# Tuning a helical minibinder against an FHA domain

The target is an FHA domain-containing protein from Planctomycetota, and the sequence used here may be just one domain of it.

Target sequence: MPSLTIITGSQAGTTFELASRTLSVGRDPARDMQIIDPRVSRKHAVVRLVDNRHAITPTKAKNGVLVNGREIEGEVVLSDGDEITLGQTVLRFRLETDGDATNAVHHRKVADTRARDANTLR

The site spans strands and loops. The target's strands contribute Ser24, Val46, Arg48 and Thr57, while its loops supply Thr22, Thr59 and many charged residues, including Arg21, Asp28, Arg31, Asp32, Arg42, Lys43 and Lys60. The binder is a helical miniprotein of 76 residues.

Starting design: SEVVADFLGILRMFADEPPSPDLDRFSEREMREFFREAGREGVPEREIDALRREVRERYPRYAERFERAYRRYRRR

Co-folded model of the target and the binder:
């Protein structure tokens, strides 16, 4: 299951499993992916499935979204290992197809997290 | 207001996309959340009316959905 994991700050380790449905990203607690960061807009970005690949888009031109250190202006398809920066928060995108699945280092069980996140988010 | 501007940003983002069940559910959820936030933040009715007119004129595919969310909000 593709995922975005916060790797910085107090939320580090928080993992959002990406569904086929469009997910909202922002500081607002009603967002599917809430980012607790004062530099993040309340309704900052969305993540959606485009041609079997997940993509991220800012909801307004001035909402800063960086992918691998480069600010994006429109929709960008994510590749395994991409780093996404929103405000001061960095997230890592993973496909969970290989490479990054070093289960001995990852103590979180994807199935347990995915089940809880899916029930919480819809 | 900022509440209206945030919503318009989201609306513009998805308005040119082909219709889909996922987009329908997402837009409906965003419209309900917009009205909850507008009520909470005290957005003036004239600003809501201007937005309703803009949606009807510029985004007709979403006009009925937006009006349905507005009517639900007004029942409170």
């Amino acid at each position: 299951m593709p995922s975005l994991t916060i790797i910085t700050g107090s939320q580090a380790g928080t993992t959002f499993e990406l569904a086929s449905r469009t997910l909202s990203v922002g500081r607002d607690p009603a967002r599917d992916m809430q980012i607790i960061d004062p530099r993040v807009s309340r309704k900052h970005a969305v993540v959606r499935l485009v041609d079997n690949r997940h993509a991220i888009t800012p909801t307004k031109a001035k909402n800063g979204v960086l992918v691998n250190g480069r600010e994006i202006e429109g929709e960008v398809v994510l590749s395994d290992g991409d780093e996404i920066t929103l405000g001061q928060t960095v997230l890592r995108f993973r496909l969970e197809t290989d490479g990054d699945a070093t289960n001995a280092v990852h103590h979180r069980k994807v199935a347990d997290t995915r089940a809880r996140d899916a029930n919480t988010l819809r | 207001s900022e509440v209206v501007a945030d919503f318009l940003g989201i609306l513009r983002m998805f308005a040119d996309e082909p219709p889909s069940p996922d987009l329908d559910r997402f837009s409906e959820r965003e419209m309900r959340e917009f009205f909850r936030e507008a009520g909470r933040e005290g957005v003036p009715e004239r600003e809501i009316d201007a937005l309703r007119r803009e949606v009807r004129e510029r985004y007709p595919r979403y006009a009925e959905r937006f009006e349905r969310a507005y009517r639900r909000y007004r029942r409170r």

All structures and binding effects here are computed predictions, not experimental findings. Each step mutates the binder and is compared with the baseline, the best design up to that point.

## Step 1: Phe26 to Ser

Phe26, in the binder's second helix, rests against the target's Thr22 and Val46. Is predicted binding better after Phe26 to Ser, or not?

It's far worse, and the binder has no reliable placement. A small polar serine probably cannot cover the surface that the aromatic ring buries.

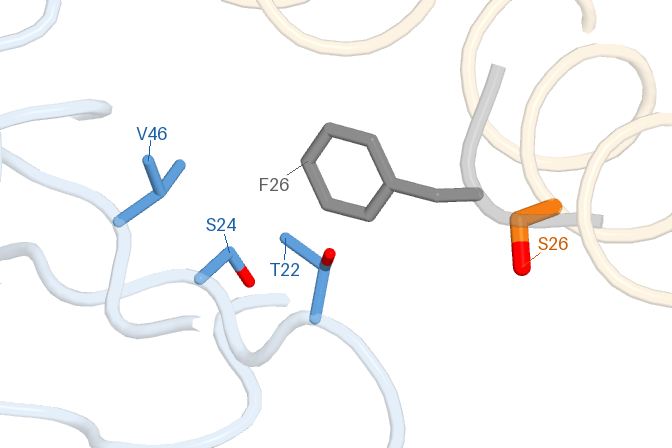
Phe26 to Ser near the target's Thr22, Ser24 and Val46, with the old side chain gray, the new one orange and target residues blue. The close-ups each come from a single predicted structure, whose polar contacts are dashed; a bond that most other predictions lack is treated as absent in the text.

## Step 2: Asp6 to Val

Asp6, in the first helix, forms salt bridges with the target's Arg42 and Lys60. With valine there, would the binder be expected to hold on more firmly?

No, much less firmly, and no convincing complex emerges. Valine has no charge to offer this positive patch, which likely explains the loss.

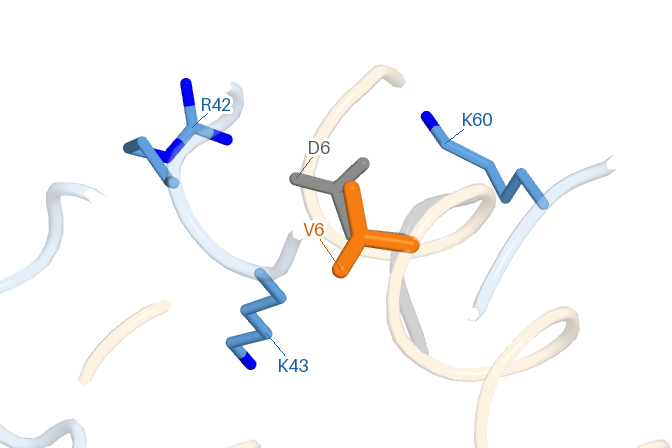
Asp6 to Val, laid onto the earlier pose, with the target's Arg42, Lys43 and Lys60.

## Step 3: Ile10 to Tyr

Ile10, a turn further along, lies against the target's Lys43 and Thr59. Should we expect Ile10 to Tyr to leave binding intact, or change it?

Leave it about intact, the prediction says, so the baseline stays. Tyrosine keeps those contacts and hydrogen-bonds to the target's Arg31, while the binder's Phe26 gains contact with the target's Ser24. There seems to be room for a ring, but no clear reward.

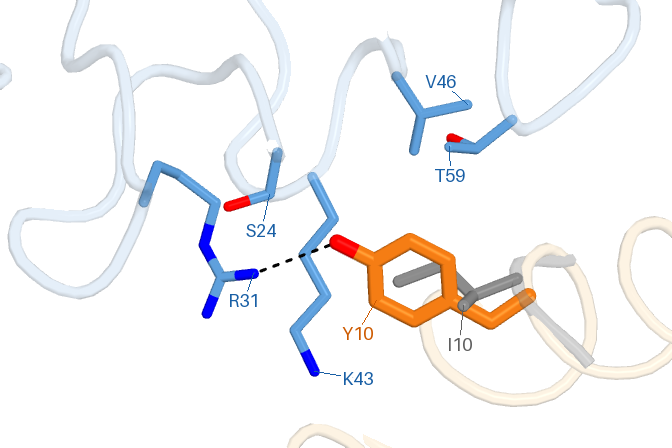
Ile10 to Tyr with the target's Ser24, Arg31, Lys43, Val46 and Thr59.

## Step 4: Glu17 to Ser and Arg76 to Gln

Glu17, in the loop after the first helix, forms a salt bridge with the target's Arg48. Arg76, the binder's last residue, has no lasting contact with the target. What verdict does this pair get?

Favorable: predicted binding goes up, and both mutations enter the baseline. Ser17 only grazes the target's Arg48, Gln76 stays clear, and Phe26 picks up the target's Ser24. The salt bridge is evidently dispensable, perhaps because a flexible loop pays a price to hold it, but neither mutation can be credited alone.

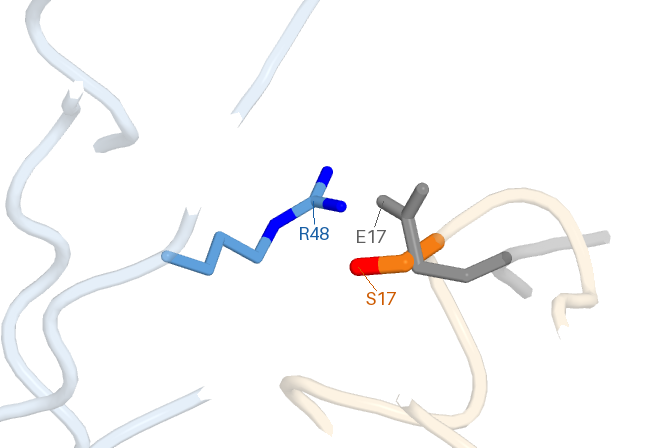
Glu17 to Ser beside the target's Arg48.

## Step 5: Asp49 to Asn

Asp49 sits in the third helix, off the interface. Does turning it into asparagine weaken the binder's hold?

No, the predicted hold is about the same, and the baseline keeps Asp49. Asparagine doesn't engage the target either, so the charge here seems to matter little.

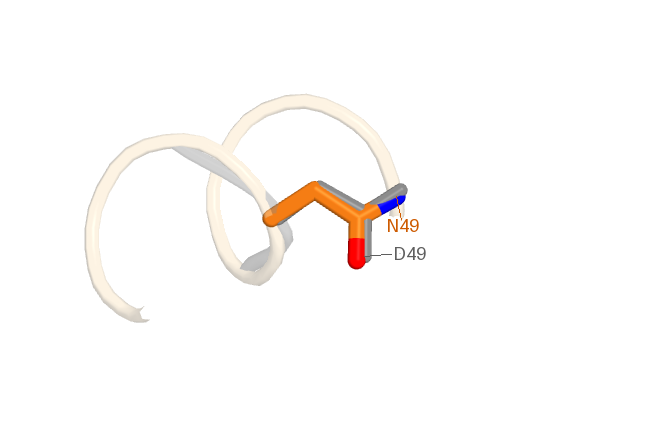
Asp49 to Asn, with the old binder laid onto the new pose and no target residue near enough to draw.

## Step 6: Asp6 to Glu and Ile10 to Asn

In the current baseline, Asp6 leans on the target's Lys43 and pairs with its Lys60, while Ile10 covers its Lys43 and Thr59. Is the variant with Glu6 and Asn10 predicted to be the better binder?

No, it's predicted to be worse. Glu6 pairs with the target's Arg42 instead, and Asn10 only brushes Lys43 and Thr59. The redirected charge, the lost nonpolar packing or both could be responsible.

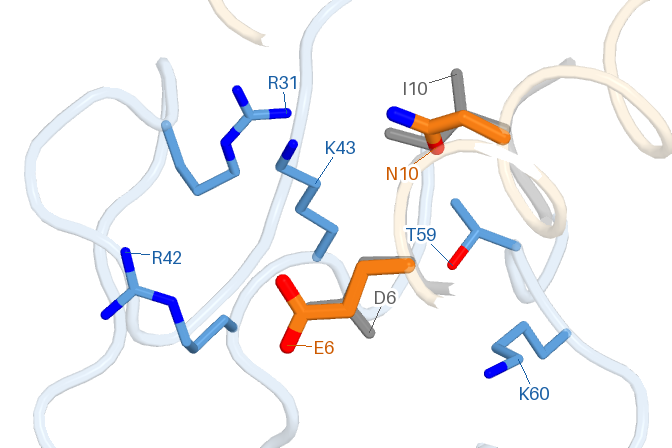
Asp6 to Glu and Ile10 to Asn with the target's Arg31, Arg42, Lys43, Thr59 and Lys60.

## Step 7: Leu23 to Ala and Glu33 to Thr

In the second helix, Leu23 lightly touches the target's Thr22 and Arg48. Glu33 rests on the target's Ala30, near its similarly charged Asp28. Is binding better with Ala23 and Thr33, or not?

It's predicted to be worse. Ala23 loses touch with the target, Thr33 just skims the target's Arg31, and the binder's Glu37 gives up its salt bridge to the target's Arg42. These losses may outweigh any relief from charge repulsion.

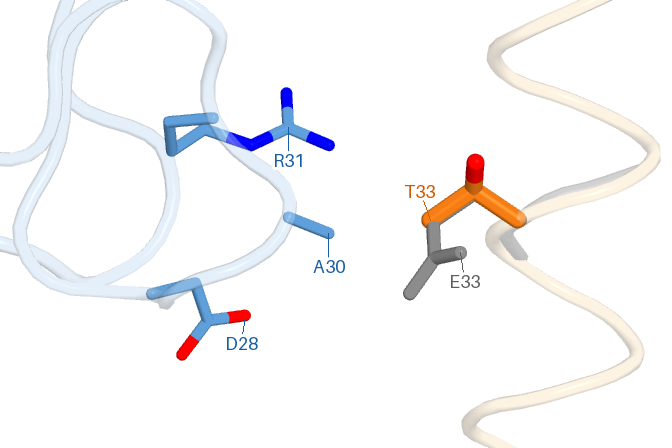
Glu33 to Thr with the target's Asp28, Ala30 and Arg31.

## Step 8: Val3 to Pro

Val3, near the start of the first helix, makes no consistent target contact. Would proline there give a firmer hold?

No, the modelled hold is far weaker, with no dependable docking. Contacts don't explain this, but proline lacks a backbone NH and may distort the helix that carries Asp6 and Ile10.

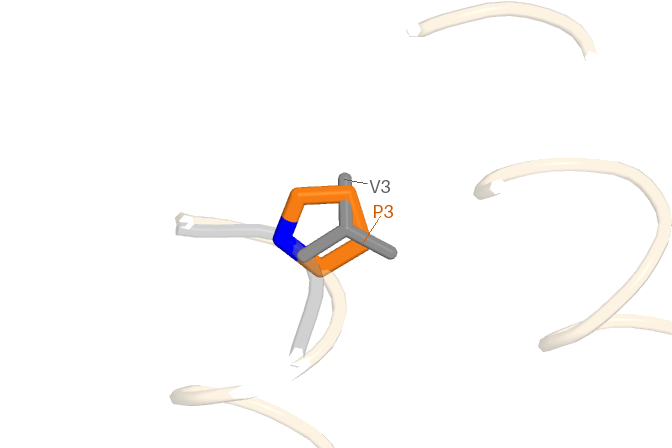
Val3 to Pro, laid onto the earlier pose, with no target residue within drawing range.

## Step 9: Arg29 to Leu and Glu37 to Asp

Arg29, in the second helix, sits near the target's like-charged Arg21. Glu37, further along, bridges to the target's Arg42 and Lys43, close to its Asp28. Should we expect Leu29 and Asp37 to preserve binding, or change it?

Change it, and much for the worse in the prediction. Leu29 doesn't engage the target, and the shorter Asp37 keeps Lys43 but loses Arg42, still near Asp28. The binder's Asp6 stops leaning on the target's Lys43, and Glu33 leaves the target's Ala30. New salt bridges, from binder Glu30 to target Lys43 and binder Glu33 to target Arg31, apparently don't compensate.

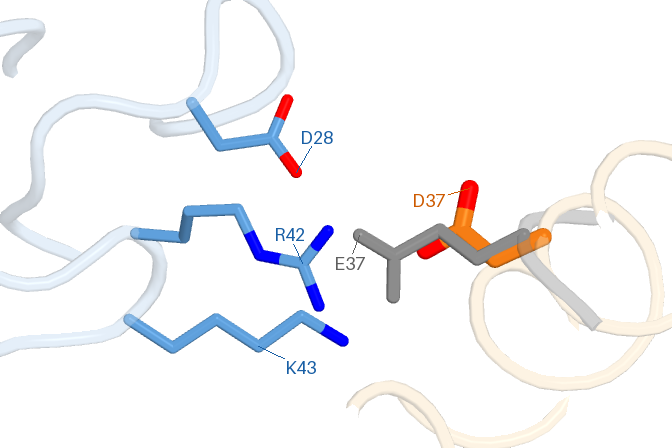
Glu37 to Asp with the target's Asp28, Arg42 and Lys43.

## Step 10: Asp6 to Glu and Glu30 to Asp

Asp6 meets the target's Lys43 and Lys60, and Glu30, in the second helix, pairs with the target's Arg31. What is the verdict on lengthening one acid and shortening the other?

Strongly unfavorable: predicted binding drops, and the binder's position becomes uncertain. Both charges are preserved, which suggests that reach matters at one or both positions.

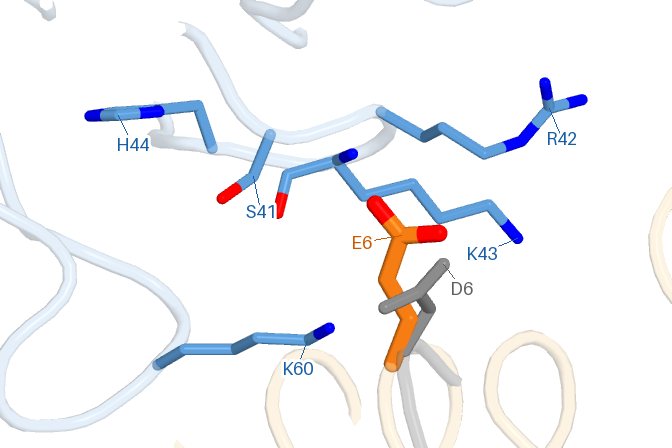
Asp6 to Glu, laid onto the earlier pose, with the target's Ser41, Arg42, Lys43, His44 and Lys60.

## Step 11: Phe26 to Arg and Arg29 to Gly

Phe26 covers the target's Thr22, Ser24 and Val46, and Arg29 lies near the target's Arg21. Do Arg26 and Gly29 reduce the binder's hold?

Yes, the predicted hold is greatly reduced, with no trustworthy bound arrangement. As with serine, losing the ring is a plausible cause, though glycine could also loosen the helix.

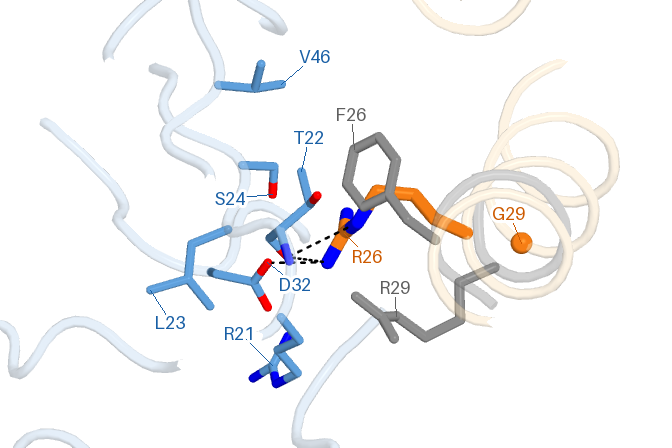
Phe26 to Arg and Arg29 to Gly with the target's Arg21, Thr22, Leu23, Ser24, Asp32 and Val46.

## Step 12: Asp16 to Gly

Asp16, in the loop between the first two helices, has no regular partner on the target. Is the Gly16 variant predicted to be the better binder?

No, it's predicted to be far worse, and its placement is unclear. No lost contact accounts for that. Glycine may make the link between the binding helices too flexible.

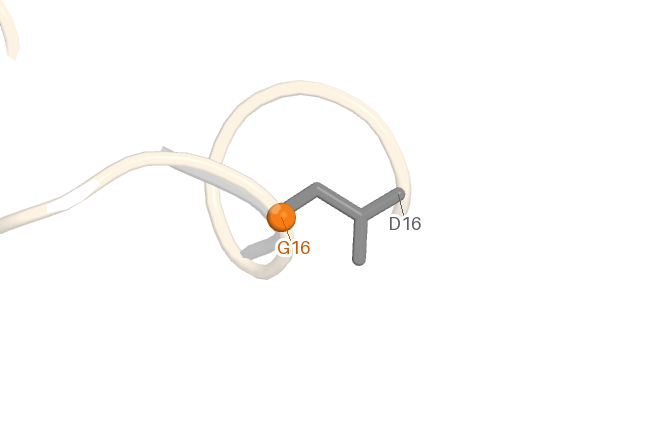
Asp16 to Gly, laid onto the earlier pose, with no target residue close enough to show.

## Step 13: Phe7 to Met and Asp49 to Asn

Neither Phe7, in the first helix, nor Asp49, in the third, stays in contact with the target. Is binding better with Met7 and Asn49, or not?

It's predicted to be far worse, without a well-defined complex. Asn49 alone makes little difference in step 5, so suspicion falls on Met7. Target contacts offer no explanation, but the ring may support the binder's own fold.

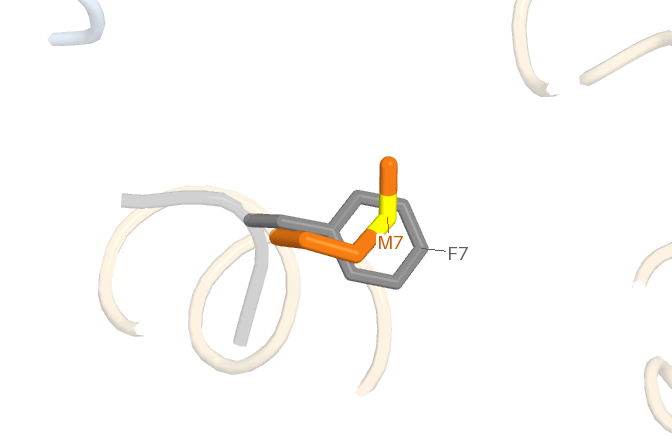
Phe7 to Met, laid onto the earlier pose, with no target residue near enough to draw.

## Step 14: Asp22 to Gln and Glu30 to Gln

The binder's Asp22, early in the second helix, nestles against the target's Arg21 and Thr22, hydrogen-bonding to that threonine's side chain and backbone. Glu30 pairs with the target's Arg31. Would glutamine at both positions hold more firmly?

No, much less firmly in the prediction, which settles on no reliable pose. Glutamine can hydrogen-bond, but it is longer than aspartate and cannot form a salt bridge, so either site could suffer.

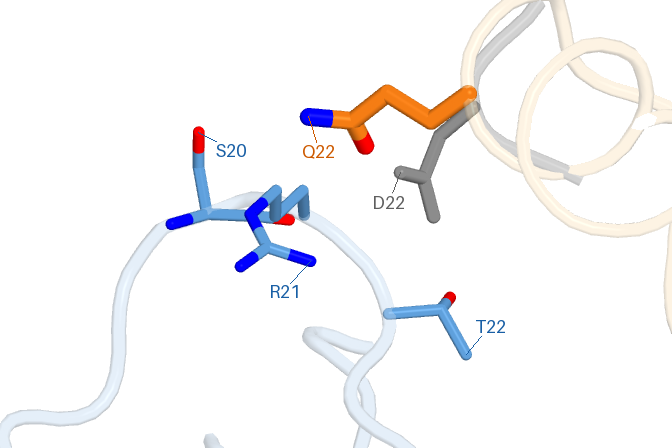
Asp22 to Gln, laid onto the earlier pose, with the target's Ser20, Arg21 and Thr22.

## Step 15: Asp22 to His and Glu33 to Leu

Asp22 hydrogen-bonds to the target's Thr22, while Glu33 touches the target's Ala30 near its Asp28. Should we expect His22 and Leu33 to leave binding intact?

No, predicted binding changes sharply for the worse, and the docking is again uncertain. A bulky histidine probably cannot reproduce aspartate's close fit, though Leu33 may share the blame.

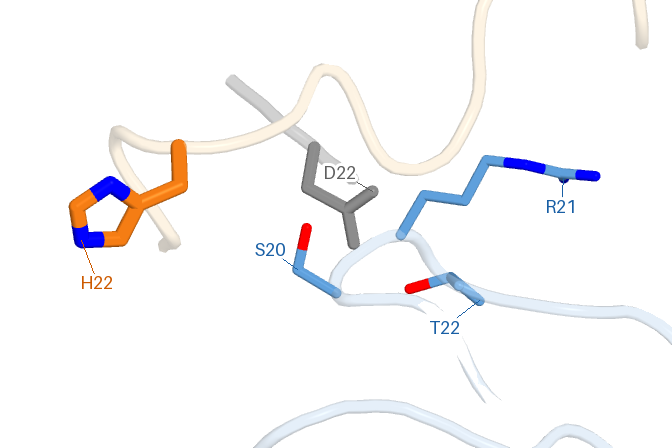
Asp22 to His, laid onto the earlier pose, with the target's Ser20, Arg21 and Thr22.

## Step 16: Met13 to Ala and Glu41 to Asp

Met13, in the first helix, lies across the target's Val46 and Thr57. Glu41, in the second, is off the interface. What verdict do Ala13 and Asp41 earn?

Favorable: predicted binding rises, and both join the baseline. Ala13 touches the target's Thr59, and Asp41 remains uninvolved. The binder's Phe14 now covers the target's Val46 and Thr57, and its Leu23 settles against the target's Arg48. Meanwhile Glu33 loses the target's Ala30, and Glu37 the target's Arg42. Trimming methionine may let its neighbors sit closer, although Ala13 is never tested alone.

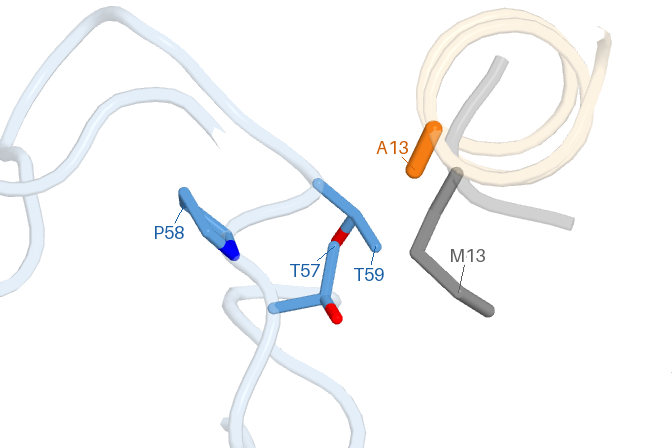
Met13 to Ala, with the old binder laid onto the new pose, beside the target's Thr57, Pro58 and Thr59.

## Step 17: Ser27 to Met

Ser27 follows Phe26 in the second helix and has no persistent target contact. Does Ser27 to Met reduce the binder's hold?

No, the predicted hold becomes firmer, and Met27 enters the baseline. It doesn't engage the target either, so contacts leave the gain unexplained. Methionine favors helices more than serine does and may steady this one.

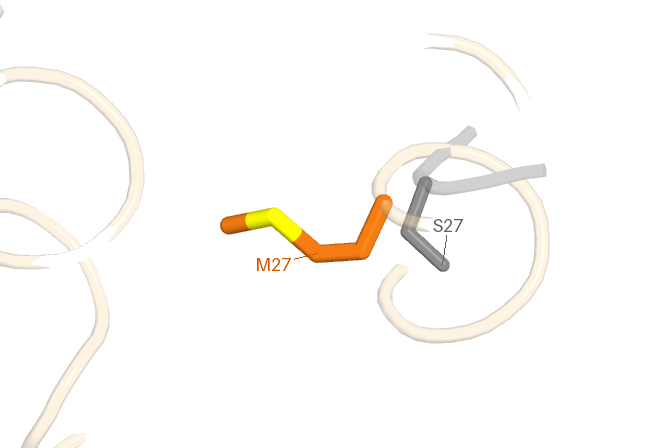
Ser27 to Met, with no target residue within drawing range.

## Step 18: Arg29 to Trp and Glu30 to Phe

Arg29, still near the target's Arg21, now hydrogen-bonds to the backbone of the target's Thr22 and pairs with its Asp32. Glu30 bridges to the target's Arg31. Is the variant with Trp29 and Phe30 predicted to bind better?

No, far worse, and no credible complex forms. Neither aromatic can replace a salt bridge, and their bulk may crowd these polar loops.

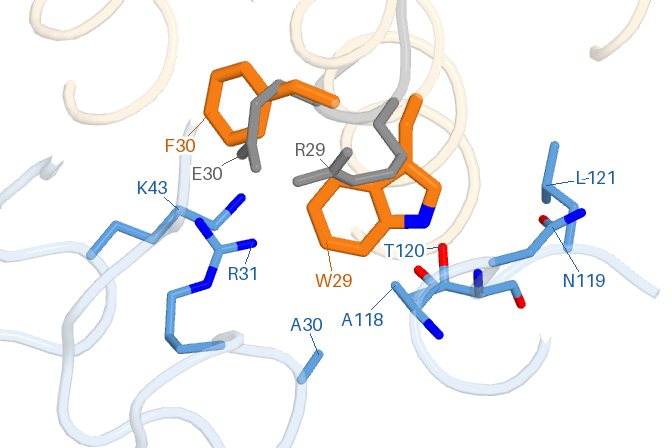
Arg29 to Trp and Glu30 to Phe, laid onto the earlier pose, with target residues including Ala30, Arg31 and Lys43.

## Step 19: Asp6 to Trp

Asp6 still leans on the target's Lys43 and pairs with its Lys60. Is binding better after Asp6 to Trp, or not?

It's predicted to be far worse. Trp6 touches Lys43 but loses the salt bridge, and the binder's Ile10 comes off that lysine. A new hydrogen bond from binder Ser17 to target Arg48 doesn't make up for it. Together with valine and glutamate, this suggests the position needs a short acid.

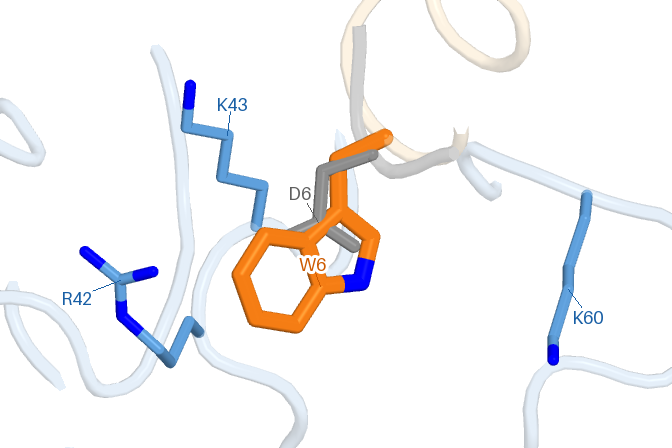
Asp6 to Trp with the target's Arg42, Lys43 and Lys60.

## What this target wants from a binder

The best design comes from step 17 and carries Met13 to Ala, Glu17 to Ser, Ser27 to Met, Glu41 to Asp and Arg76 to Gln. It is predicted to bind far better than the starting design, with a confidently modelled interface.

Final design: SEVVADFLGILRAFADSPPSPDLDRFMEREMREFFREAGRDGVPEREIDALRREVRERYPRYAERFERAYRRYRRQ

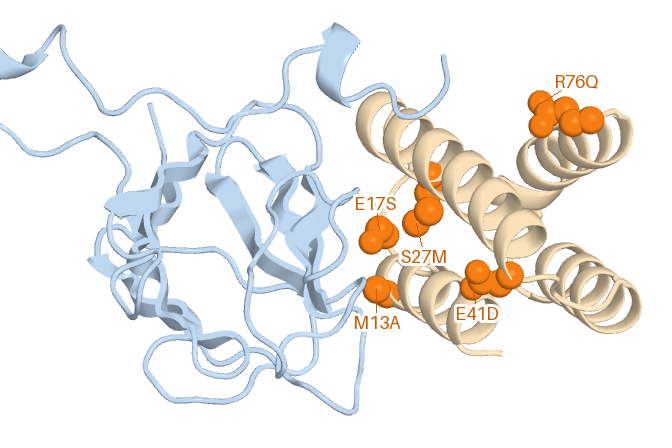
The final complex, with the target pale blue, the binder pale orange and side chains that differ from the start as orange spheres.

The predictions favor nonpolar packing against the target's strands. The binder's Phe26 covers the target's Thr22, Ser24 and Val46. Phe14 covers its Val46, Arg48 and Thr57, helped by Leu23 at Arg48 and perhaps by a small residue at binder position 13. Ile10 meets the target's Lys43 and Thr59, where tyrosine also fits. Behind this face, methionine is preferred to serine at position 27.

Along the loops, they favor charged side chains of matching length: binder Asp6 for target Lys60, Asp22 for target Thr22, Arg29 for target Asp32, Glu30 for target Arg31, and Glu37 for target Lys43. Of these, only Asp6 is tested alone, so the others are less certain.

They argue against neutralizing or resizing those residues, replacing the ring of Phe26 or Phe7, and placing proline at position 3 or glycine at position 16. Removing an apparent charge clash or adding a hydrogen bond doesn't guarantee better predicted binding, and even residues that don't touch the target can matter greatly.